Target, a toxin from Sphingomonadales: MSFKGQNVDLTLAVEEDLAEIWRYSFDRWGIKKADSYFDNLVACCEKIGDCGVRSKATEGLPLGVEVMRCQEHYIFFMPDDRSIILAILHGSMDMLHHVKDRL

Starting binder, a nanobody: EVQLQESGGGLVQAGGSLRLSCAASGRTDSIRLMGWFRQAPGKEREFVAEIFWDGGSTYYADSVKGRFTISRDNAKNTVYLQMNSLKPEDTAVYYCAAAAGIRLYYRYWGQGTQVTVSS

Computed backbone of the complex, before any changes:
């Protein structure tokens, strides 16, 4: 059983983020690397739910929103009893704009 | 456990149309999305199209956009790939795939069906 990785919720928008990341990774590096990269992102999301994350101090984020770097992506979330993942964005994107659009 | 069975492959002339089907059986209630991939001789397997079970959102590879349409029949646990304006470059083995659960994103794969587009 999961240690308790069930204190995190993924929105439909985040499921689509993950799908896009998998497709991009698959097209570039094939299925093994796409699955590995994807599984690591899921593991990071589970860590957020387990409250074992290192949050980055962040200027410009909306109140209550925190960020965790995972590989080449940044996971934006609202910590709570059941933390909510808002977005999983590549570091080259206009991340603050995208996060605000999801609130 | 999910089993996938493709059908509908065959030989078709360039400019023609073909419809592939993929029937899912077993624990189909766990499926989150289904997709089509293809592998031409000597090439890596590539993404073609996918459809989400919730909401029905679809995504296509650029090489097939406007020519191929993915759809599903929930009652039959079946997805379809309608392939129009076929080109010789579309010749490949086409694989159906399904995502169920979180890890190993596309966990289940069919055996493939051959599509050959002649000039």
């Amino acid at each position: 059983m999961s240690f308790k990785g069930q204190n995190v919720d993924l929105t439909l928008a985040v499921e689509e983020d993950l799908a896009e990341i998998w497709r991009y990774s698959f097209d570039r590096w094939g299925i093994k690397k796409a699955d590995s990269y994807f599984d690591n992102l899921v593991a990071c999301c589970e860590k957020i739910g387990d409250c074992g994350v290192r949050s980055k101090a962040t200027e410009g984020l909306p109140l209550g929103v925190e960020v965790m770097r995972c590989q080449e992506h940044y996971i934006f979330f609202m910590p709570d009893d059941r933390s909510i993942i808002l977005a999983i964005l590549h570091g080259s994107m206009d991340m603050l704009h995208h996060v605000k659009d999801r609130l | 456990e999910v089993q996938l069975q493709e059908s509908g492959g065959g030989l078709v002339q360039a400019g023609g149309s073909l419809r592939l089907s993929c029937a899912a059986s077993g624990r189909t209630d766990s499926i989150r999305l289904m997709g089509w991939f293809r592998q031409a001789p000597g090439k890596e397997r590539e993404f073609v199209a996918e459809i989400f079970w919730d909401g029905g959102s679809t995504y296509y590879a650029d090489s097939v956009k406007g020519r191929f349409t993915i759809s599903r029949d929930n009652a039959k646990n079946t997805v379809y790939l309608q392939m129009n304006s076929l080109k010789p470059e579309d010749t490949a083995v086409y694989y159906c795939a399904a995502a169920a659960g979180i890890r190993l994103y596309y966990r289940y794969w069919g055996q493939g069906t051959q599509v050959t587009v002649s000039s």

The site was a largely helical target surface, with exposed nonpolar residues (Ala19, Trp22, Phe26, Phe38) among acidic ones (Glu15, Glu16, Asp35, Asp39, Glu46) and Arg23. The binder's framework lay against target Trp22, Arg23, Phe26 and Ile31, its CDR2 faced Glu16 through Arg23, and its CDR3 reached from Ala19 to Glu46.

All structures and binding effects were computed, not measured in a laboratory. Numbering is sequential along each chain and follows no antibody scheme. Every swap was made in the binder, and each variant was compared with the working design, the best so far.

## Step 1

In mutant p.Ile102Thr/p.Arg103Lys, predicted target binding was preserved. Within CDR3, residue 102 shifted from target Val42 to Phe3, and the salt bridge of residue 103 moved from target Glu46 to Asp39, which also gained a hydrogen bond from binder Tyr105. Old and new contacts appeared to balance, and the swaps were not kept.

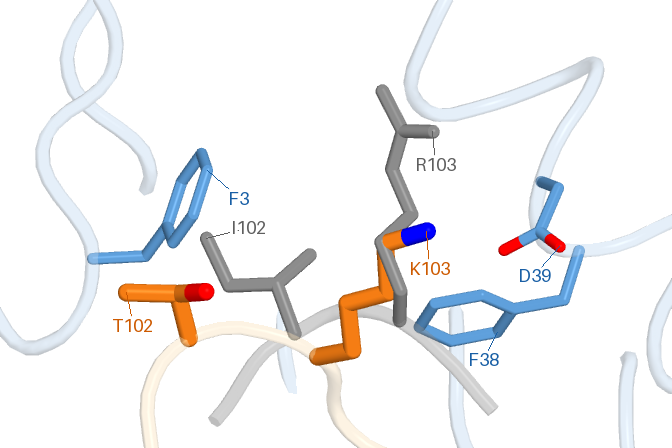
Swaps p.Ile102Thr and p.Arg103Lys, with the old binder overlaid on the new pose, showing old side chains in gray, new ones in orange and target Phe3, Phe38 and Asp39 in blue. Throughout, dashed lines are the polar contacts of just the one model drawn; a bond that most other predictions lack is treated as absent in the text.

## Step 2

Modelled binding by the p.Arg103Ser/p.Tyr106Phe variant trailed that of the working design. Serine gave up the salt bridge to target Glu46, while phenylalanine still rested on target Trp22. Either the lost charge or the lost hydroxyl could have been responsible.

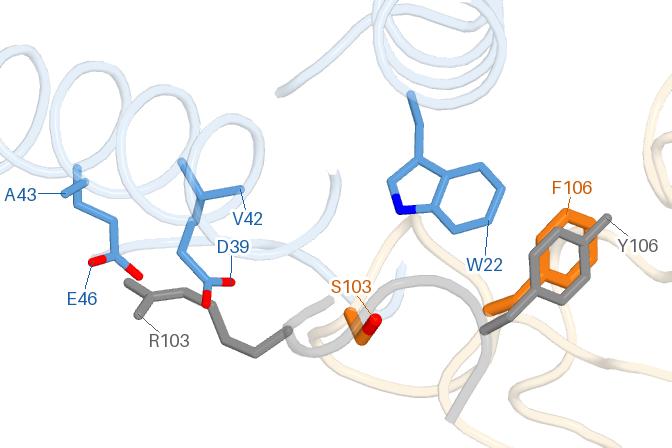
Swaps p.Arg103Ser and p.Tyr106Phe near target Trp22, Asp39 and Glu46.

## Step 3

All told, the p.Asp54Ser/p.Arg103Ser/p.Tyr105Asn variant was predicted to bind about as well as the working design, which stayed unchanged. Binder Asn105 left target Ala19 but retained Trp22 and Phe38 and hydrogen-bonded to Asp35, while binder Ser54 grazed target Leu12. The bridge to target Glu46 was again lost, perhaps offset by a new one from binder Arg107 to target Asp39.

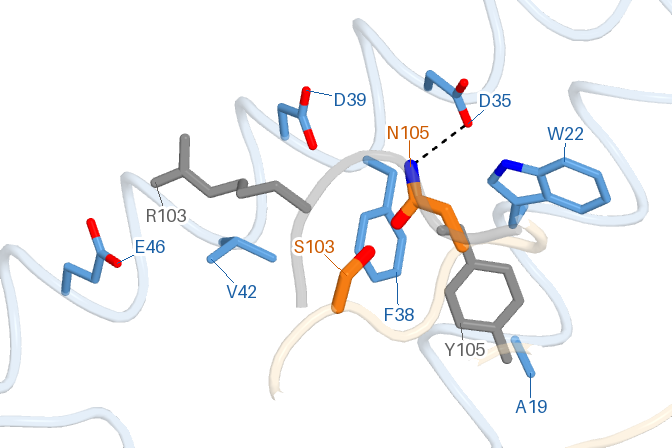
Swaps p.Tyr105Asn and p.Arg103Ser near target Trp22, Asp35, Phe38 and Glu46.

## Step 4

After p.Tyr59Leu, p.Arg103Leu and p.Leu104His, the binder showed a large loss in predicted affinity. It could not be placed reliably, so its new contacts were unknown. Leucine side chains, however, could supply neither residue 59's hydrogen bond to target Glu16 nor residue 103's bridge to target Glu46.

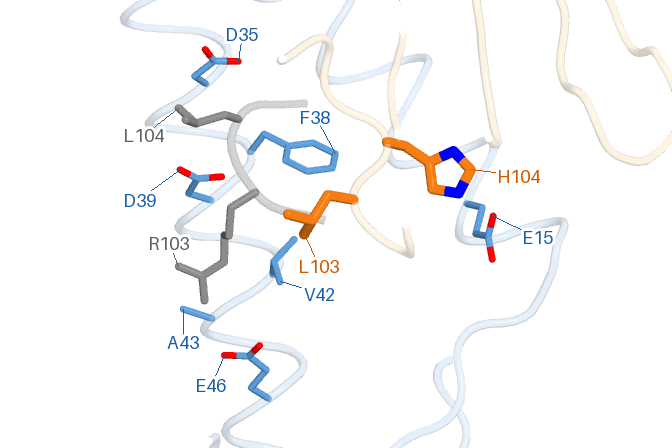
Swaps p.Arg103Leu and p.Leu104His, overlaid on the earlier pose, with target Asp35, Asp39 and Glu46.

## Step 5

In mutant p.Tyr59Thr/p.Arg103Asn, computed binding was greatly diminished. Shortening the side chains that had reached target Glu16, Arg23 and Glu46 may have loosened CDR2 and CDR3 together, although no dependable structure was available to show this.

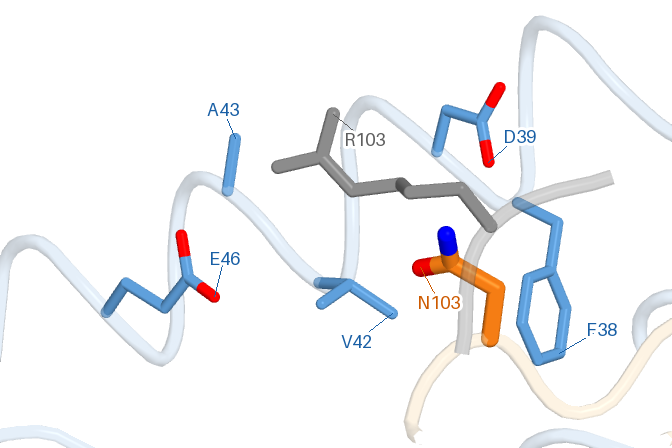
Swap p.Arg103Asn with target Asp39, Val42 and Glu46.

## Step 6

Predicted binding by the p.Phe52Gly/p.Tyr59Met/p.Leu104Glu variant fell far behind that of the working design, and its placement was uncertain. The swaps removed aromatic rings that had covered target Glu16, Ala19 and Arg23, and put a carboxylate where leucine had met target Asp35. Lost packing and charge repulsion were both plausible causes.

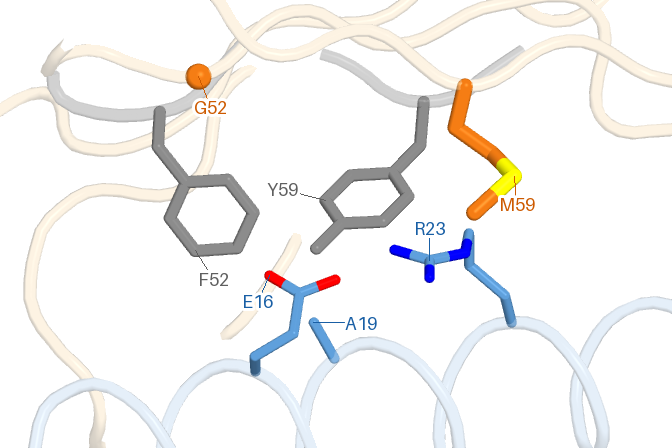
Swaps p.Tyr59Met and p.Phe52Gly with target Glu16, Ala19 and Arg23.

## Step 7

Overall, the p.Arg32Tyr/p.Ser57Arg/p.Tyr105Leu variant was predicted to bind more strongly, and it became the working design. Binder Arg57 lay along target Glu16 and formed a salt bridge with it, where serine had hardly reached. In CDR1, residue 32 traded a marginal contact with target Glu15 for packing against Met1.

Binder Leu105 occupied the same nonpolar patch as tyrosine (target Ala19, Trp22 and Phe38), and binder Arg103 added a bridge to target Asp39 and contact with Ala43. The added charge pairs suited this acidic surface, but no single swap could be credited.

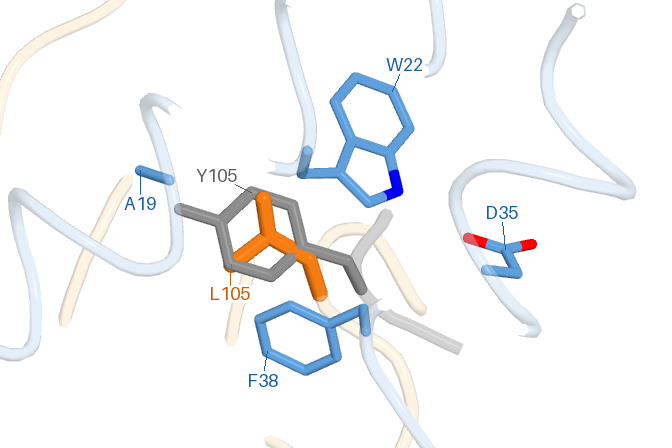
Swap p.Tyr105Leu with target Ala19, Trp22, Asp35 and Phe38.

## Step 8

After p.Asp54Thr, p.Arg57Ala and p.Leu105Gln, expected affinity dropped sharply. No trustworthy pose emerged, leaving the fate of residue 54's contact with target Leu12 unknown. Alanine could not sustain the bridge to target Glu16. Polarity at binder position 105 was a less certain cause, since asparagine had been tolerated there in step 3.

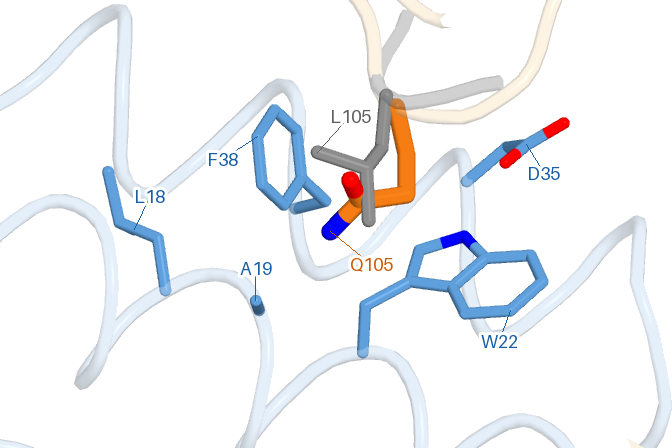
Swap p.Leu105Gln with target Ala19, Trp22 and Phe38.

## Step 9

In mutant p.Phe52Gln/p.Tyr59Ile/p.Leu105Asp, modelled binding was severely diminished, and the complex was poorly defined. CDR2 lost the rings that had met target Glu15, Glu16, Ala19 and Arg23. Burying aspartate against target Trp22 and Phe38 would probably also have been costly, because a carboxylate gives up its water reluctantly.

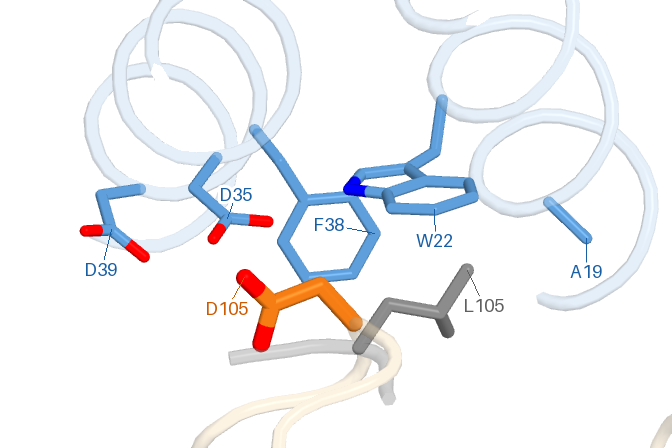
Swap p.Leu105Asp with target Trp22, Asp35, Phe38 and Asp39.

## Step 10

Computed binding by the p.Tyr32Leu/p.Leu33Phe/p.Leu105Tyr variant trailed the working design by a wide margin, with no reliable pose. Tyrosine had fitted at position 105 earlier, which cast suspicion on CDR1. There, binder Tyr32 had rested on target Met1 and binder Leu33 had skimmed target Ala19, but these contacts did not establish a cause.

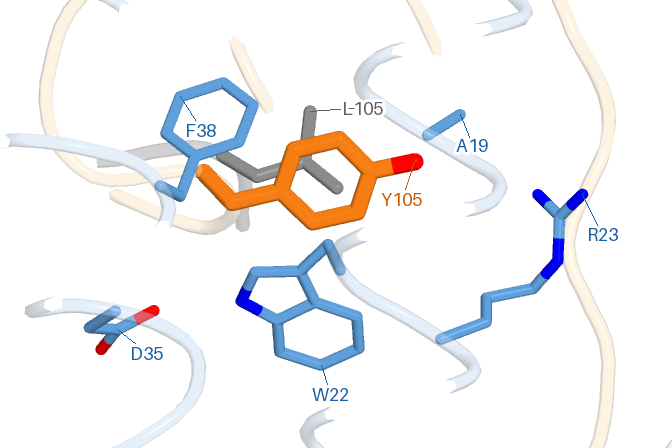
Swap p.Leu105Tyr with target Ala19, Trp22, Arg23 and Phe38.

## Step 11

All told, the p.Arg57Gly/p.Gly101Arg/p.Ile102Arg variant was predicted to bind far more weakly. It lacked the arginine that had paired with target Glu16, and it carried bulky cations at positions formerly beside the nonpolar target Met1 and Phe3. Crowding there was possible, but the pose was too uncertain to tell.

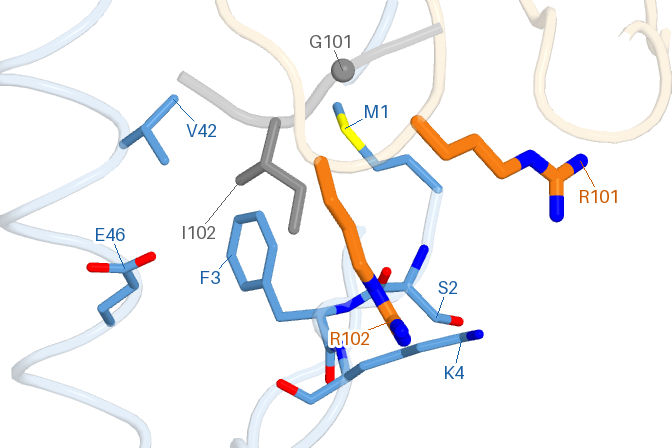
Swaps p.Ile102Arg and p.Gly101Arg, overlaid on the earlier pose, with target Met1, Phe3 and Lys4.

## Step 12

After p.Ile102Thr and p.Leu104Gln, the binder gained predicted affinity, and both swaps were carried forward. Binder Gln104 hydrogen-bonded to target Asp35, which leucine had only leaned against, and an amide plausibly suited that carboxylate better. Residue 102 left target Phe3 for a faint contact with Phe38, while binder Tyr32 picked up target Glu15. The individual contributions were not separated.

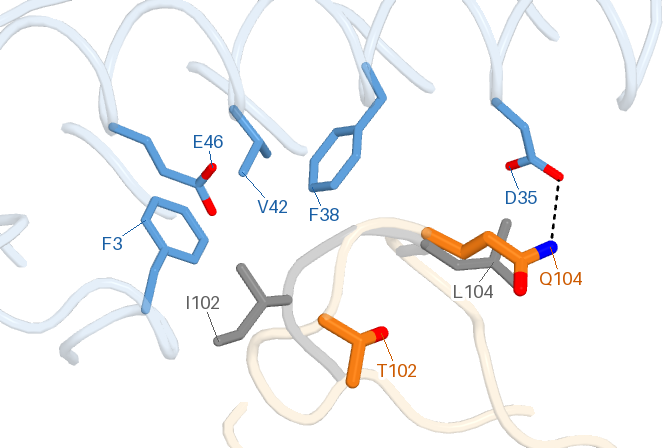
Swaps p.Ile102Thr and p.Leu104Gln with target Phe3, Asp35 and Phe38.

## Step 13

In mutant p.Thr102Tyr/p.Tyr106Phe, predicted binding was diminished. The larger residue 102 reached target Phe3 and Val42, and residue 106 stayed on target Trp22, but binder Tyr32 lost target Glu15. As in step 2, removing the hydroxyl of binder Tyr106 accompanied a decline, suggesting a role that its contacts did not reveal.

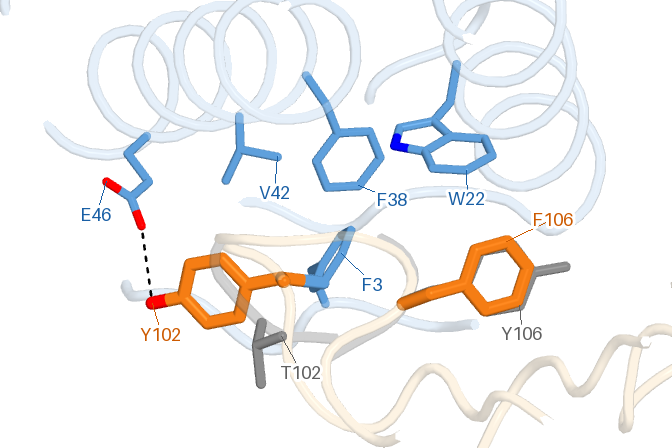
Swaps p.Thr102Tyr and p.Tyr106Phe with target Phe3, Trp22 and Val42.

## Step 14

Modelled binding by the p.Leu33Pro/p.Tyr59His/p.Gln104Arg variant fell far short of the working design. Binder Arg104 touched target Asp35 but lost the hydrogen bond and formed no salt bridge, despite its opposite charge. Binder His59 stayed on target Arg23. Proline may have distorted CDR1, since residue 33 lost its light contact with target Ala19 and binder Tyr32 left target Glu15.

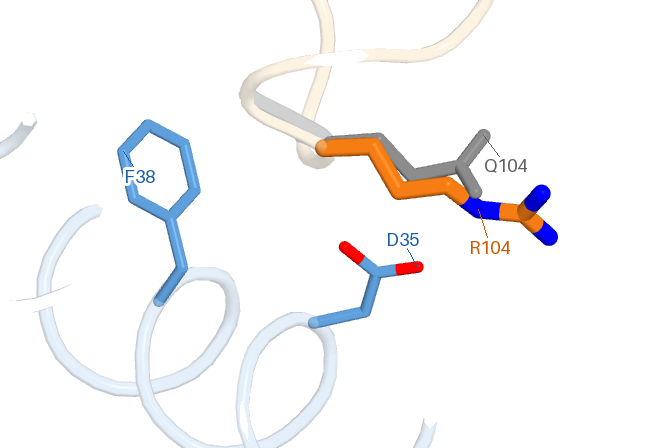
Swap p.Gln104Arg with target Asp35 and Phe38.

## Step 15

Overall, the p.Arg57Ala/p.Tyr59Phe/p.Leu105Gly variant was expected to bind much more weakly. Alanine forfeited the bridge to target Glu16, and glycine scarcely reached the target Trp22 and Phe38 that leucine had covered; both losses probably mattered. Residue 59 still met target Arg23, but binder Phe47 and Arg103 lost their packing against target Phe26 and Asp39, respectively.

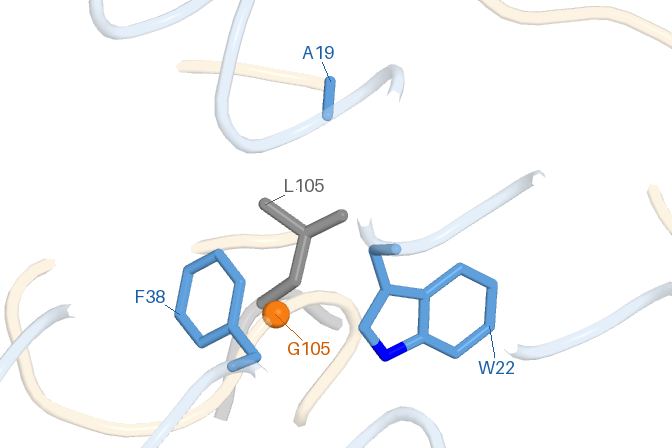
Swap p.Leu105Gly with target Ala19, Trp22 and Phe38.

## Step 16

After p.Asp54Tyr, p.Tyr59Pro and p.Arg103Lys, computed affinity rose, and this variant became the working design. Proline kept the contact with target Arg23, binder Arg57 gained a backbone hydrogen bond to target Glu16, and binder Phe52 and Thr102 reached target Leu12 and Met1, respectively.

Against this, residue 54 left target Leu12, and binder Lys103 lay on target Asp39 without arginine's salt bridges. Binder Gln104 lost its hydrogen bond to target Asp35, and binder Tyr32 left target Glu15. Proline may have settled CDR2 into a favorable shape, but the contacts alone did not explain the gain.

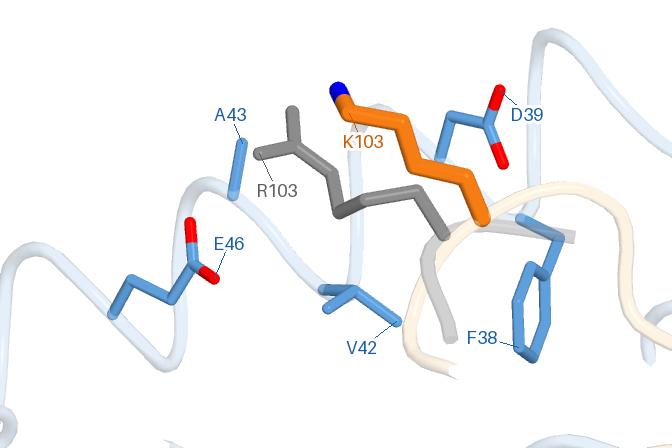
Swap p.Arg103Lys with target Asp39, Val42, Ala43 and Glu46.

## Step 17

In mutant p.Tyr32Phe/p.Phe52Tyr, modelled binding was diminished. Residue 32 kept target Met1 and added Glu15, whereas residue 52 lost target Ala19, and binder Gln104 lost a backbone hydrogen bond to target Asp39. The added hydroxyl may have shifted the ring at position 52.

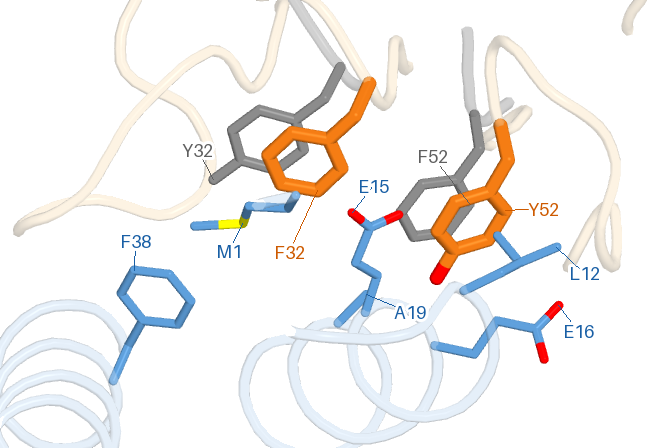
Swaps p.Phe52Tyr and p.Tyr32Phe with target Met1, Glu15, Glu16 and Ala19.

## Step 18

Predicted binding by the p.Leu33Arg/p.Arg57Gly/p.Thr102Val variant lagged far behind that of the working design. Glycine kept the backbone bond to target Glu16 but not the packing, and valine lost threonine's contacts with target Met1, Phe3 and Val42. Binder Arg33 now pressed on target Ala19 and may have displaced CDR3: binder Leu105 moved from that alanine to target Asp35, and binder Gln104 let go of target Asp35 and Asp39.

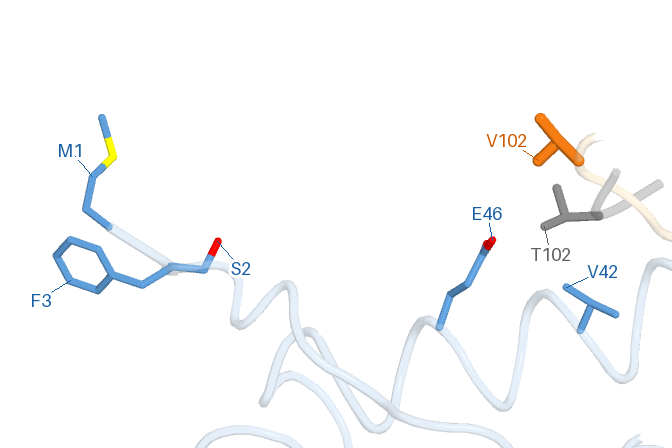
Swap p.Thr102Val with target Met1, Phe3 and Val42.

## Step 19

All told, the p.Phe52Lys/p.Pro59Tyr/p.Thr102Lys variant was predicted to bind far more weakly. Binder Lys52 bridged to target Glu15 and Glu16 but left Leu12 and Ala19, while binder Lys102 bridged to target Glu46 but left Met1 and Val42. Residue 59 remained on target Arg23, and binder Arg57 lost its backbone bond to target Glu16. The new salt bridges apparently did not repay these losses.

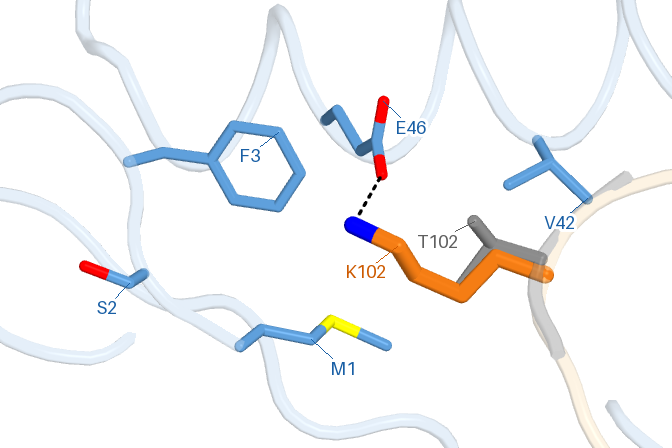
Swap p.Thr102Lys with target Met1, Phe3, Val42 and Glu46.

## The resulting design

The best design was that of step 16: EVQLQESGGGLVQAGGSLRLSCAASGRTDSIYLMGWFRQAPGKEREFVAEIFWYGGRTPYADSVKGRFTISRDNAKNTVYLQMNSLKPEDTAVYYCAAAAGTKQLYRYWGQGTQVTVSS

It carried p.Arg32Tyr, p.Asp54Tyr, p.Ser57Arg, p.Tyr59Pro, p.Ile102Thr, p.Arg103Lys, p.Leu104Gln and p.Tyr105Leu. Its predicted binding was far better than that of the starting binder, and its interface was modelled with confidence.

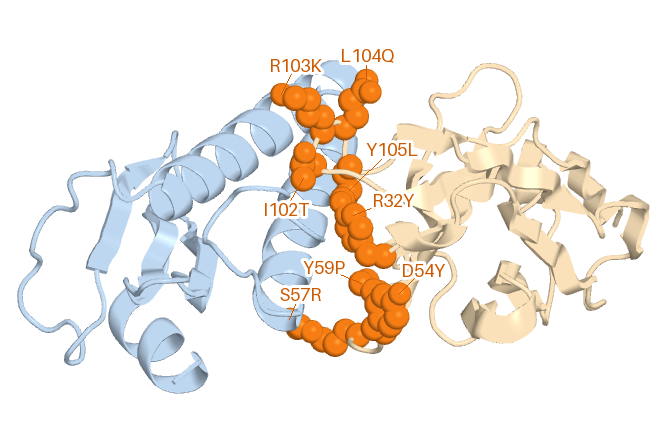
The whole final complex, with the target in pale blue, the binder in pale orange and side chains differing from the start as orange spheres.

Because swaps were always combined, preferences at single positions remained inferences. The predictions favored nonpolar cover for target Ala19, Trp22, Phe26, Ile31 and Phe38, supplied by binder Leu105, Tyr106, Phe37 and Trp109. Beside this core, target Arg23 was held by a salt bridge from binder Glu50 and packing from binder Phe47 and Pro59. Proline was the only replacement for tyrosine at position 59 to appear in an improved variant, and the framework residues were never varied.

Around target Glu16, the predictions favored phenylalanine at binder position 52 and the long side chain of arginine at 57. Toward the target's N terminus they favored binder Tyr32 and a compact Thr102, and facing target Asp35 and Asp39, a neutral amide at binder position 104 and a basic residue at 103.

The predictions disfavored variants that shrank binder Arg57, replaced Phe52 or Leu33, removed the hydroxyl of Tyr106, put tyrosine, arginine or lysine at 102, or put glycine, aspartate or glutamine at 105. Acidic as the site was, they did not favor adding positive charge at the expense of nonpolar packing.